Our target is bacterial holo-[acyl-carrier-protein] synthase.

Target sequence: MSTHKIKKPGIMVAGIGVDIVSVQRIRKLSEKWPLHFGNKIFTDAEIEYCTSKTGSAVFQSFAVRFAAKEAFKKALTAAGKNLFLNWKDVWVAHSKDDVPVLQFSNRLKNETAHWRFHVSLSHESTVAVAVVLIETKD

Starting nanobody, numbered sequentially along its chain: EVQLVESGGGLVQAGGSLRLSCAASGSISDSLVMRWYRQAPGKQRELVASIFSGGSTNYVDSVKGRFTISRDNAENTLYLQMNSLKPEDTAVYYCWDHPLKNVDPAYWGQGTQVTVSS

Predicted complex (target, then binder):
């Protein structure tokens, strides 16, 4: 038996989550409870990014970030993690290439350090969708 | 609907200070974020500072440590304290508020001129 050329294990998908959010529902929520909507759910960075848009793009941007937080929770559940999450424990930021990435509060960094996370976002005038994929690190 | 009126601009020598005020005609206590922008002649309007309803603030790098944004919800007023002014700060300064209740553009004030001489 040869033991000299054992390859390290490959990267595996640990979980995936998807969420779909109505843009109009997000708009109505923000109109009814503007401070609770903003301050409870979104970080200041997310608020600044979303409110820099114009027209319906503001609420599309909020909706897809809401969907990303929900997709993240679903991905964790699929990966066998049952973590207590606050809305602001995970948020969408952008890399230097303007690509959406997930960032985490200090509370979650230790719990999520052994995984790599990917997010993809899409939205139209009425619907926002987010997908979160969790993969193992090498 | 909220009307925004800026004041406090003027001519000042480099190194000097000005305090801008933005008076709102209605309540700003439900405003999630308010901002100051500026526009030099022939240039695009640029963000200067933001203040969030929770009290945190953000600034463009060129004004960090020199400018301070603040708000007084009881007086329905937004402020920009500008210290150590440079000729590069010369612009029309605009107050900004975005109501989350409409798809309409943010509310803008009419602007106040700040001119910094060398």
């Amino acid at each position: 038996m040869s033991t000299h050329k054992i390859k390290k294990p490959g990267i595996m998908v640990a979980g995936i989550g998807v969420d779909i959010v109505s843009v109009q529902r997000i708009r109505k929520l923000s109109e009814k409870w503007p401070l609770h909507f903003g301050n409870k759910i979104f970080t200041d960075a997310e608020i600044e990014y979303c409110t820099s848009k114009t027209g319906s793009a503001v609420f599309q941007s909020f909706a897809v970030r809401f969907a990303a937080k929900e997709a993240f929770k679903k991905a964790l559940t699929a990966a066998g993690k049952n973590l207590f999450l606050n809305w602001k424990d995970v948020w969408v930021a952008h890399s230097k290439d303007d690509v959406p990435v997930l960032q985490f509060s200090n509370r979650l960094k230790n719990e999520t350090a052994h995984w790599r996370f990917h997010v993809s976002l899409s939205h139209e005038s009425t619907v926002a969708v987010a997908v979160v994929l969790i993969e193992t690190k090498d | 609907e909220v009307q925004l009126v800026e004041s406090g601009g003027g001519l000042v020598q480099a190194g000097g200070s000005l305090r801008l005020s933005c008076a709102a005609s209605g309540s700003i206590s439900d405003s999630l974020v308010m901002r100051w922008y500026r526009q030099a002649p022939g240039k695009q309007r640029e963000l200067v500072a933001s203040i969030f309803s929770g009290g945190s603030t953000n600034y463009v790098d060129s004004v960090k440590g020199r400018f301070t944004i603040s708000r007084d919800n009881a007086e329905n007023t937004l402020y920009l304290q500008m210290n150590s002014l440079k000729p590069e700060d010369t612009a029309v300064y605009y107050c900004w508020d975005h109501p989350l209740k409409n798809v309409d553009p943010a509310y803008w004030g009419q602007g106040t001129q700040v001119t910094v001489s060398s």

Every structure and binding effect here is predicted by computation, and none is measured in a laboratory.

We begin with p.Arg35Lys/p.Pro105Val, which is predicted to make a better binder than the starting design. In the binder's CDR1, Arg35 hydrogen-bonds to the target's Thr51 and to the backbone of its Glu48. Lysine keeps a bond to Thr51 and forms a salt bridge with Glu48. Position 105, in CDR3, makes no steady contact either way. The charge pairing may help, but the mutations arrive together, so we cannot credit either alone. Both go into the template, our name for the best design so far.

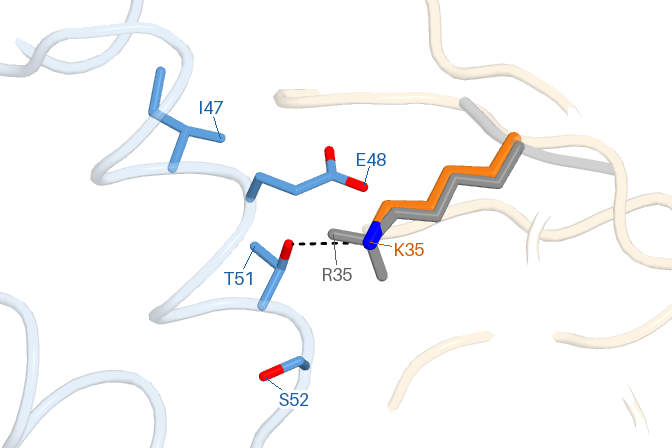
Here is p.Arg35Lys, with the old side chain in gray, the new one in orange, and the target's Ile47, Glu48, Thr51 and Ser52 in blue. Each close-up shows one of several predicted models, with close polar atoms joined by dashes; only those that persist from model to model count as bonds in the text.

The p.Ser53Lys variant is predicted to bind worse than the template. Ser53, in CDR2, hydrogen-bonds to the target's Asn39 and to the backbone of Gly38. Lysine gives up these bonds and rests against the target's Leu35 instead. A long, charged side chain seems a poor replacement for a small hydroxyl held close to a helix, and we keep serine.

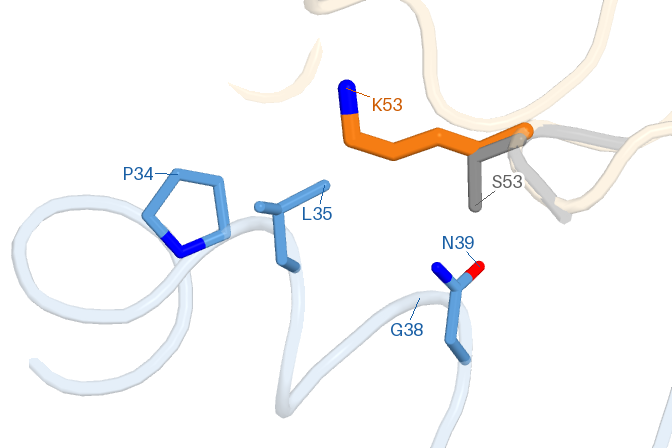
This is p.Ser53Lys beside the target's Pro34, Leu35, Gly38 and Asn39.

For p.Phe52Ile, the predicted change in binding is a large decrease. The ring of Phe52, in CDR2, lies across the target's Asp44, Ile47 and Glu48. With isoleucine, no reliable placement of the binder emerges, so we have no new contacts to inspect. Perhaps a branched side chain cannot cover this helical surface as a flat ring does. Phenylalanine stays.

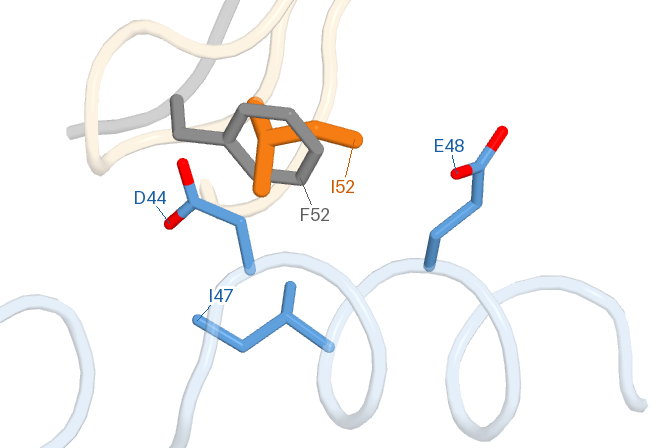
We see p.Phe52Ile with the target's Asp44, Ile47 and Glu48.

The expected affinity of p.Asp104Thr comes out about even with the template. Asp104, in CDR3, forms a salt bridge with the target's Arg27 and meets its loop residue Gly55 through packing and a backbone hydrogen bond. Threonine keeps only the packing, and the binder's Lys35 also loses its salt bridge. These bridges may be worth less than they look, or new contacts from the binder's Asp30 and Leu100 may compensate. The template is unchanged.

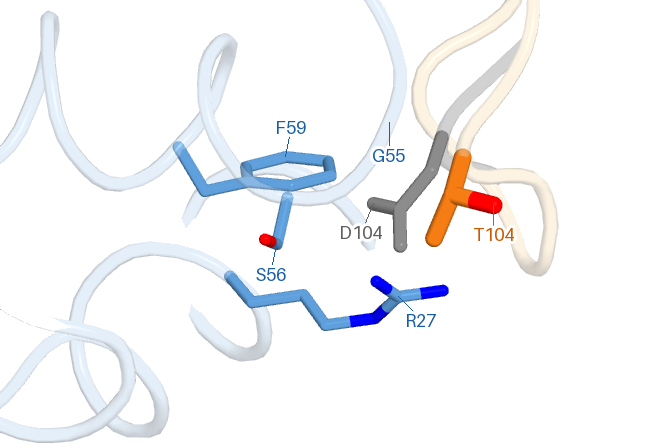
This view shows p.Asp104Thr with the target's Arg27, Gly55, Ser56 and Phe59.

With p.Asn102Asp, the computed affinity stays essentially flat. Neither side chain at this CDR3 position touches the target steadily, so the added negative charge finds no lasting partner. The binder's His98 loses contact with the target's Thr51, at no evident cost. We retain asparagine.

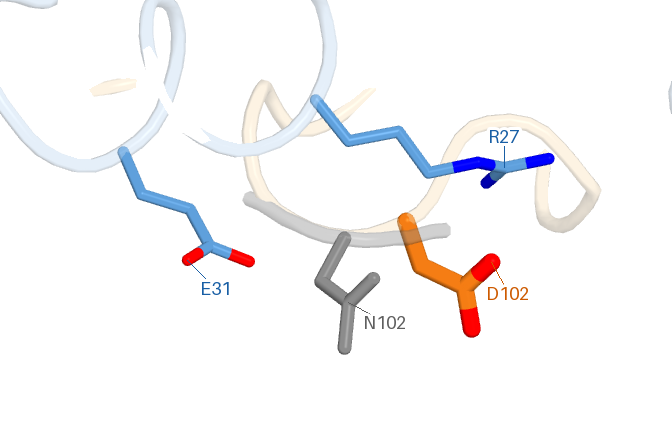
Here p.Asn102Asp appears with the target's Arg27 and Glu31.

The prediction for p.Val33Tyr places it far below the template. Val33, in CDR1, sits against the target's Ile47 and Thr51, a natural match for a compact hydrophobic group. With tyrosine, the model cannot settle on a convincing complex. The likely reading is that the ring is too big for this space, and valine remains.

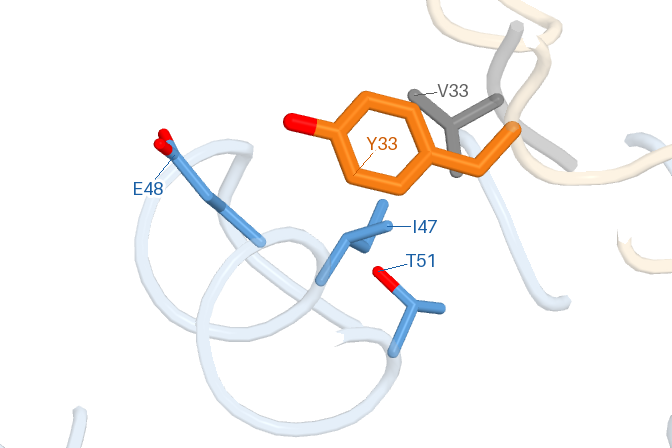
We look at p.Val33Tyr alongside the target's Ile47, Glu48 and Thr51.

Against the template, p.Ser56Tyr is predicted to leave us with a much poorer binder. Ser56, in CDR2, hydrogen-bonds to the target's Asp44, while the tyrosine variant yields no trustworthy bound arrangement. Tyrosine has a hydroxyl too, but carries it much farther from the backbone, presumably too far for the same bond. We stay with serine.

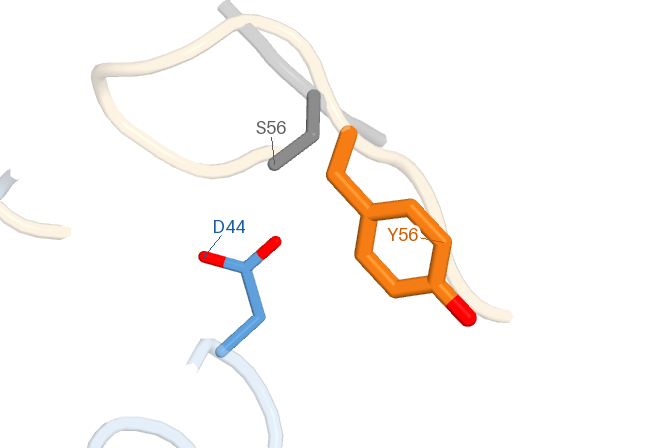
This is p.Ser56Tyr next to the target's Asp44.

The p.Phe52His variant is expected to bind about as well as the template. Like phenylalanine, histidine covers the target's Asp44, Ile47 and Glu48. It adds a hydrogen bond to Glu48, while the binder's Lys35 loses its salt bridge to that same residue. Set beside isoleucine, this suggests that a flat ring matters more here than hydrophobicity. With no clear gain, we keep Phe52.

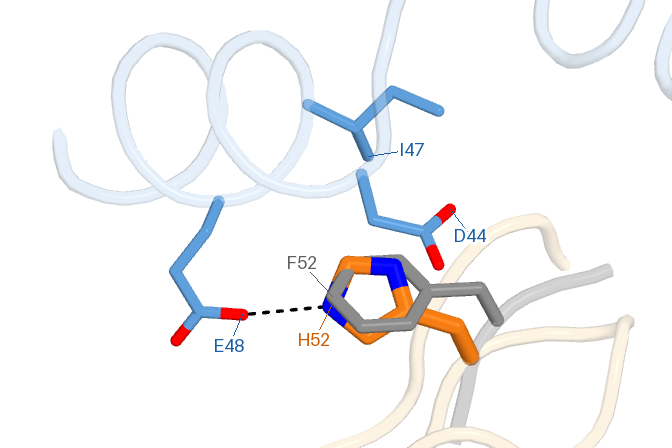
Here we have p.Phe52His with the target's Asp44, Ile47 and Glu48.

For p.His98Phe, the modelled change in binding is an increase. In the template, His98 of CDR3 touches only the target's Thr51. Phenylalanine holds that contact and reaches Val58 and Phe59, while the binder's Trp96 also comes to rest on Thr51. A nonpolar ring plausibly suits this hydrophobic patch better than a polar one, enough to outweigh the loss of the bond from the binder's Ser53 to the target's Gly38. Phe98 joins the template.

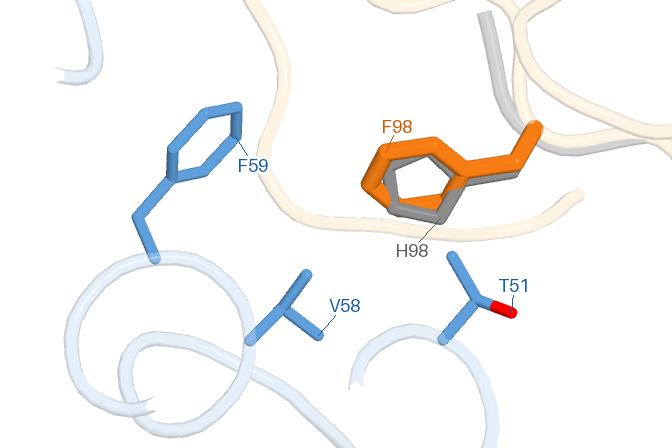
This view shows p.His98Phe with the target's Thr51, Val58 and Phe59.

We return to p.Phe52Ile, now with Phe98 present, and its predicted affinity comes out far behind the template. This time we can see isoleucine touching the target's Asp44, Ile47 and Glu48, just as phenylalanine does. The losses lie elsewhere: the binder's Val33 leaves Ile47, and its Trp96 and Phe98 leave Thr51. So the ring at 52 may help seat the rest of the interface, and we hold on to it.

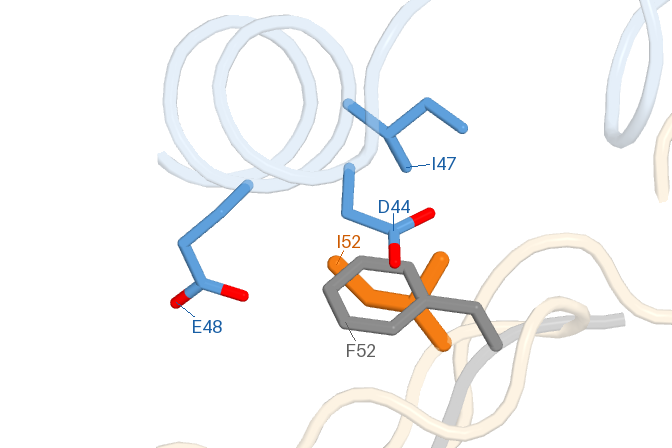
We see p.Phe52Ile in the Phe98 template, with the target's Asp44, Ile47 and Glu48.

With p.Ser56Tyr on this same template, the computed affinity goes sharply down. Tyrosine leans against the target's Asp44 but lacks serine's hydrogen bond, and the binder's Asp104 loses its packing with the target's Gly55. This supports the idea that the carboxylate needs a short hydrogen-bond donor here. Ser56 is retained.

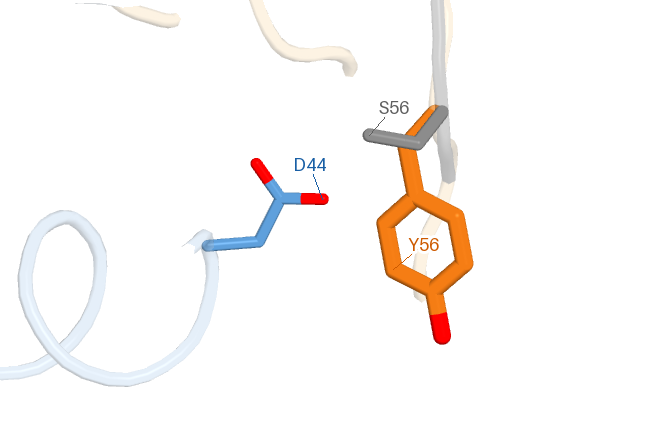
Here is p.Ser56Tyr in the Phe98 template, beside the target's Asp44.

The calculation puts p.Ala106Thr above the template. Neither residue at this CDR3 position makes steady contact with the target, so direct contacts do not explain the gain. Elsewhere, the binder's Phe98 reaches the target's Phe62 and its Pro99 meets Pro34. The binder's Leu32 trades the target's Phe37 and Phe62 for Gly38, and its Gly54 loses a backbone hydrogen bond to Asn39. Threonine may act indirectly, by adjusting how CDR3 sits. We carry it forward.

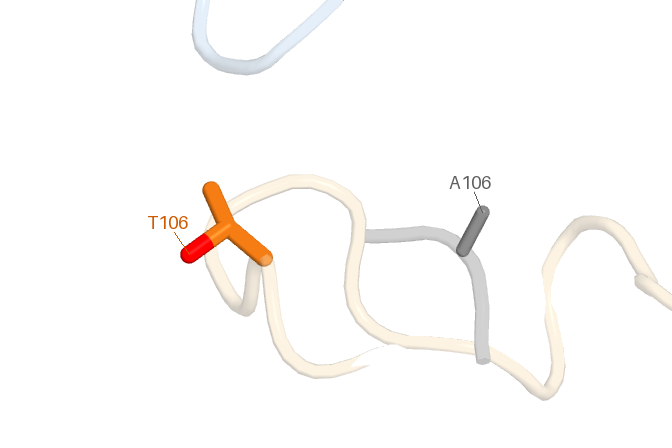
This is p.Ala106Thr, with the old binder laid onto the new pose and no target residue close enough to draw.

Compared with the template, p.Asp30Tyr is expected to give a far poorer binder. Asp30, in CDR1, only grazes the target's Pro34 and Leu35, whereas tyrosine presses against both. Yet the binder's Phe98 loses the target's Phe62, its Pro99 loses Pro34, and its Leu32 swings back to Phe37 and Phe62. Extra bulk at this edge may come at the expense of CDR3 packing. Aspartate stays.

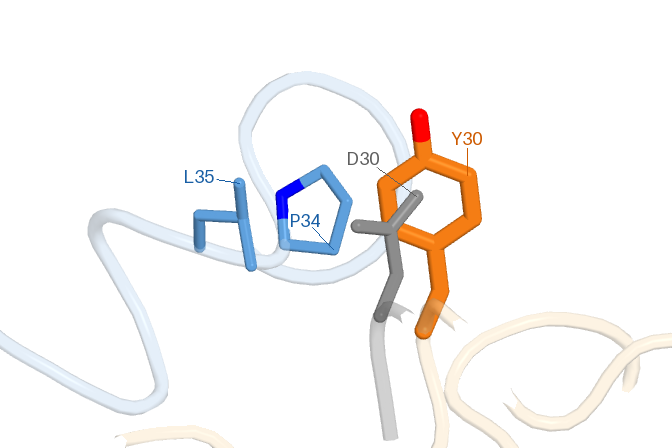
We look at p.Asp30Tyr with the target's Pro34 and Leu35.

The p.Ser53Asp variant is predicted to bind much worse than the template. Serine's hydrogen bond to the target's Asn39 disappears, and aspartate merely brushes Pro34, Leu35 and Asn39. The binder shifts, and again its Phe98 and Pro99 let go of the target's Phe62 and Pro34. Since both charges fare badly at position 53, a small, neutral hydrogen-bonding group appears to suit it. We keep serine.

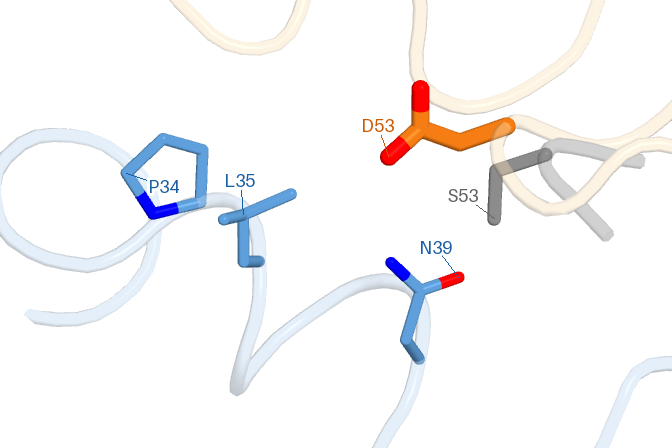
This view shows p.Ser53Asp with the target's Pro34, Leu35 and Asn39.

For p.Asp30Asn/p.Val103Pro, the predicted change in binding is a decrease. Asparagine loses even the faint contacts of Asp30. In CDR3, Val103 lies against the target's Gly55, Val58 and Phe59; proline keeps only Phe59 and picks up Glu31. The binder moves, giving up the same Phe98 and Pro99 contacts. Proline's rigid backbone could be reshaping the loop, but we cannot separate the two mutations, and we adopt neither.

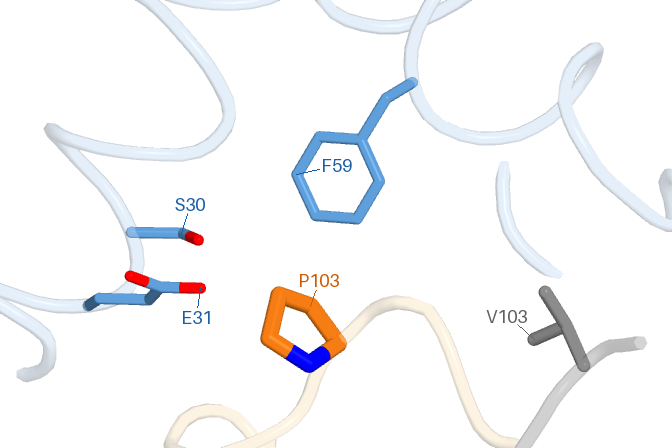
Here is p.Val103Pro, with the old binder laid onto the new pose, beside the target's Ser30, Glu31 and Phe59.

Our best design, then, is p.Arg35Lys/p.His98Phe/p.Pro105Val/p.Ala106Thr. It is predicted to bind far better than the starting nanobody, and its interface is modelled with confidence.

Final sequence: EVQLVESGGGLVQAGGSLRLSCAASGSISDSLVMKWYRQAPGKQRELVASIFSGGSTNYVDSVKGRFTISRDNAENTLYLQMNSLKPEDTAVYYCWDFPLKNVDVTYWGQGTQVTVSS

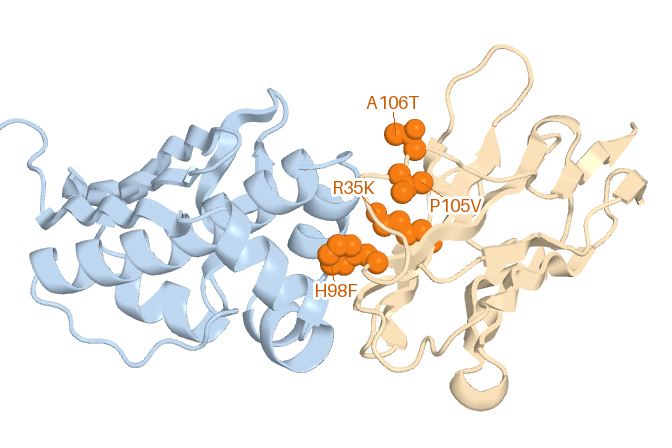
The whole final complex shows the target in pale blue, the binder in pale orange, and the side chains that differ from the start as orange spheres.

So what does this target want? Along the helix bearing its Asp44, Ile47, Glu48 and Thr51, the predictions favor a binder with compact valine at 33 and a flat ring at 52, either phenylalanine or histidine. They favor serines at 53 and 56, bonding to the target's Asn39 and Asp44. The binder's Ser50 and Lys35 engage Glu48, though Ser50 is untested and lysine's benefit is never isolated.

On the target's hydrophobic patch of Val58, Phe59 and Phe62, the predictions favor phenylalanine at binder position 98, with Val103 alongside. The binder's Leu32, Trp96 and Pro99 add further packing, and threonine at 106 seems to help from outside the interface. The salt bridge from its Asp104 to the target's Arg27 looks dispensable.

The predictions argue against tyrosine at binder positions 30, 33 and 56, isoleucine at 52, a charge at 53, and asparagine at 30 combined with proline at 103. Above all, they favor side chains that fit their own site while preserving the packing and hydrogen bonds around them.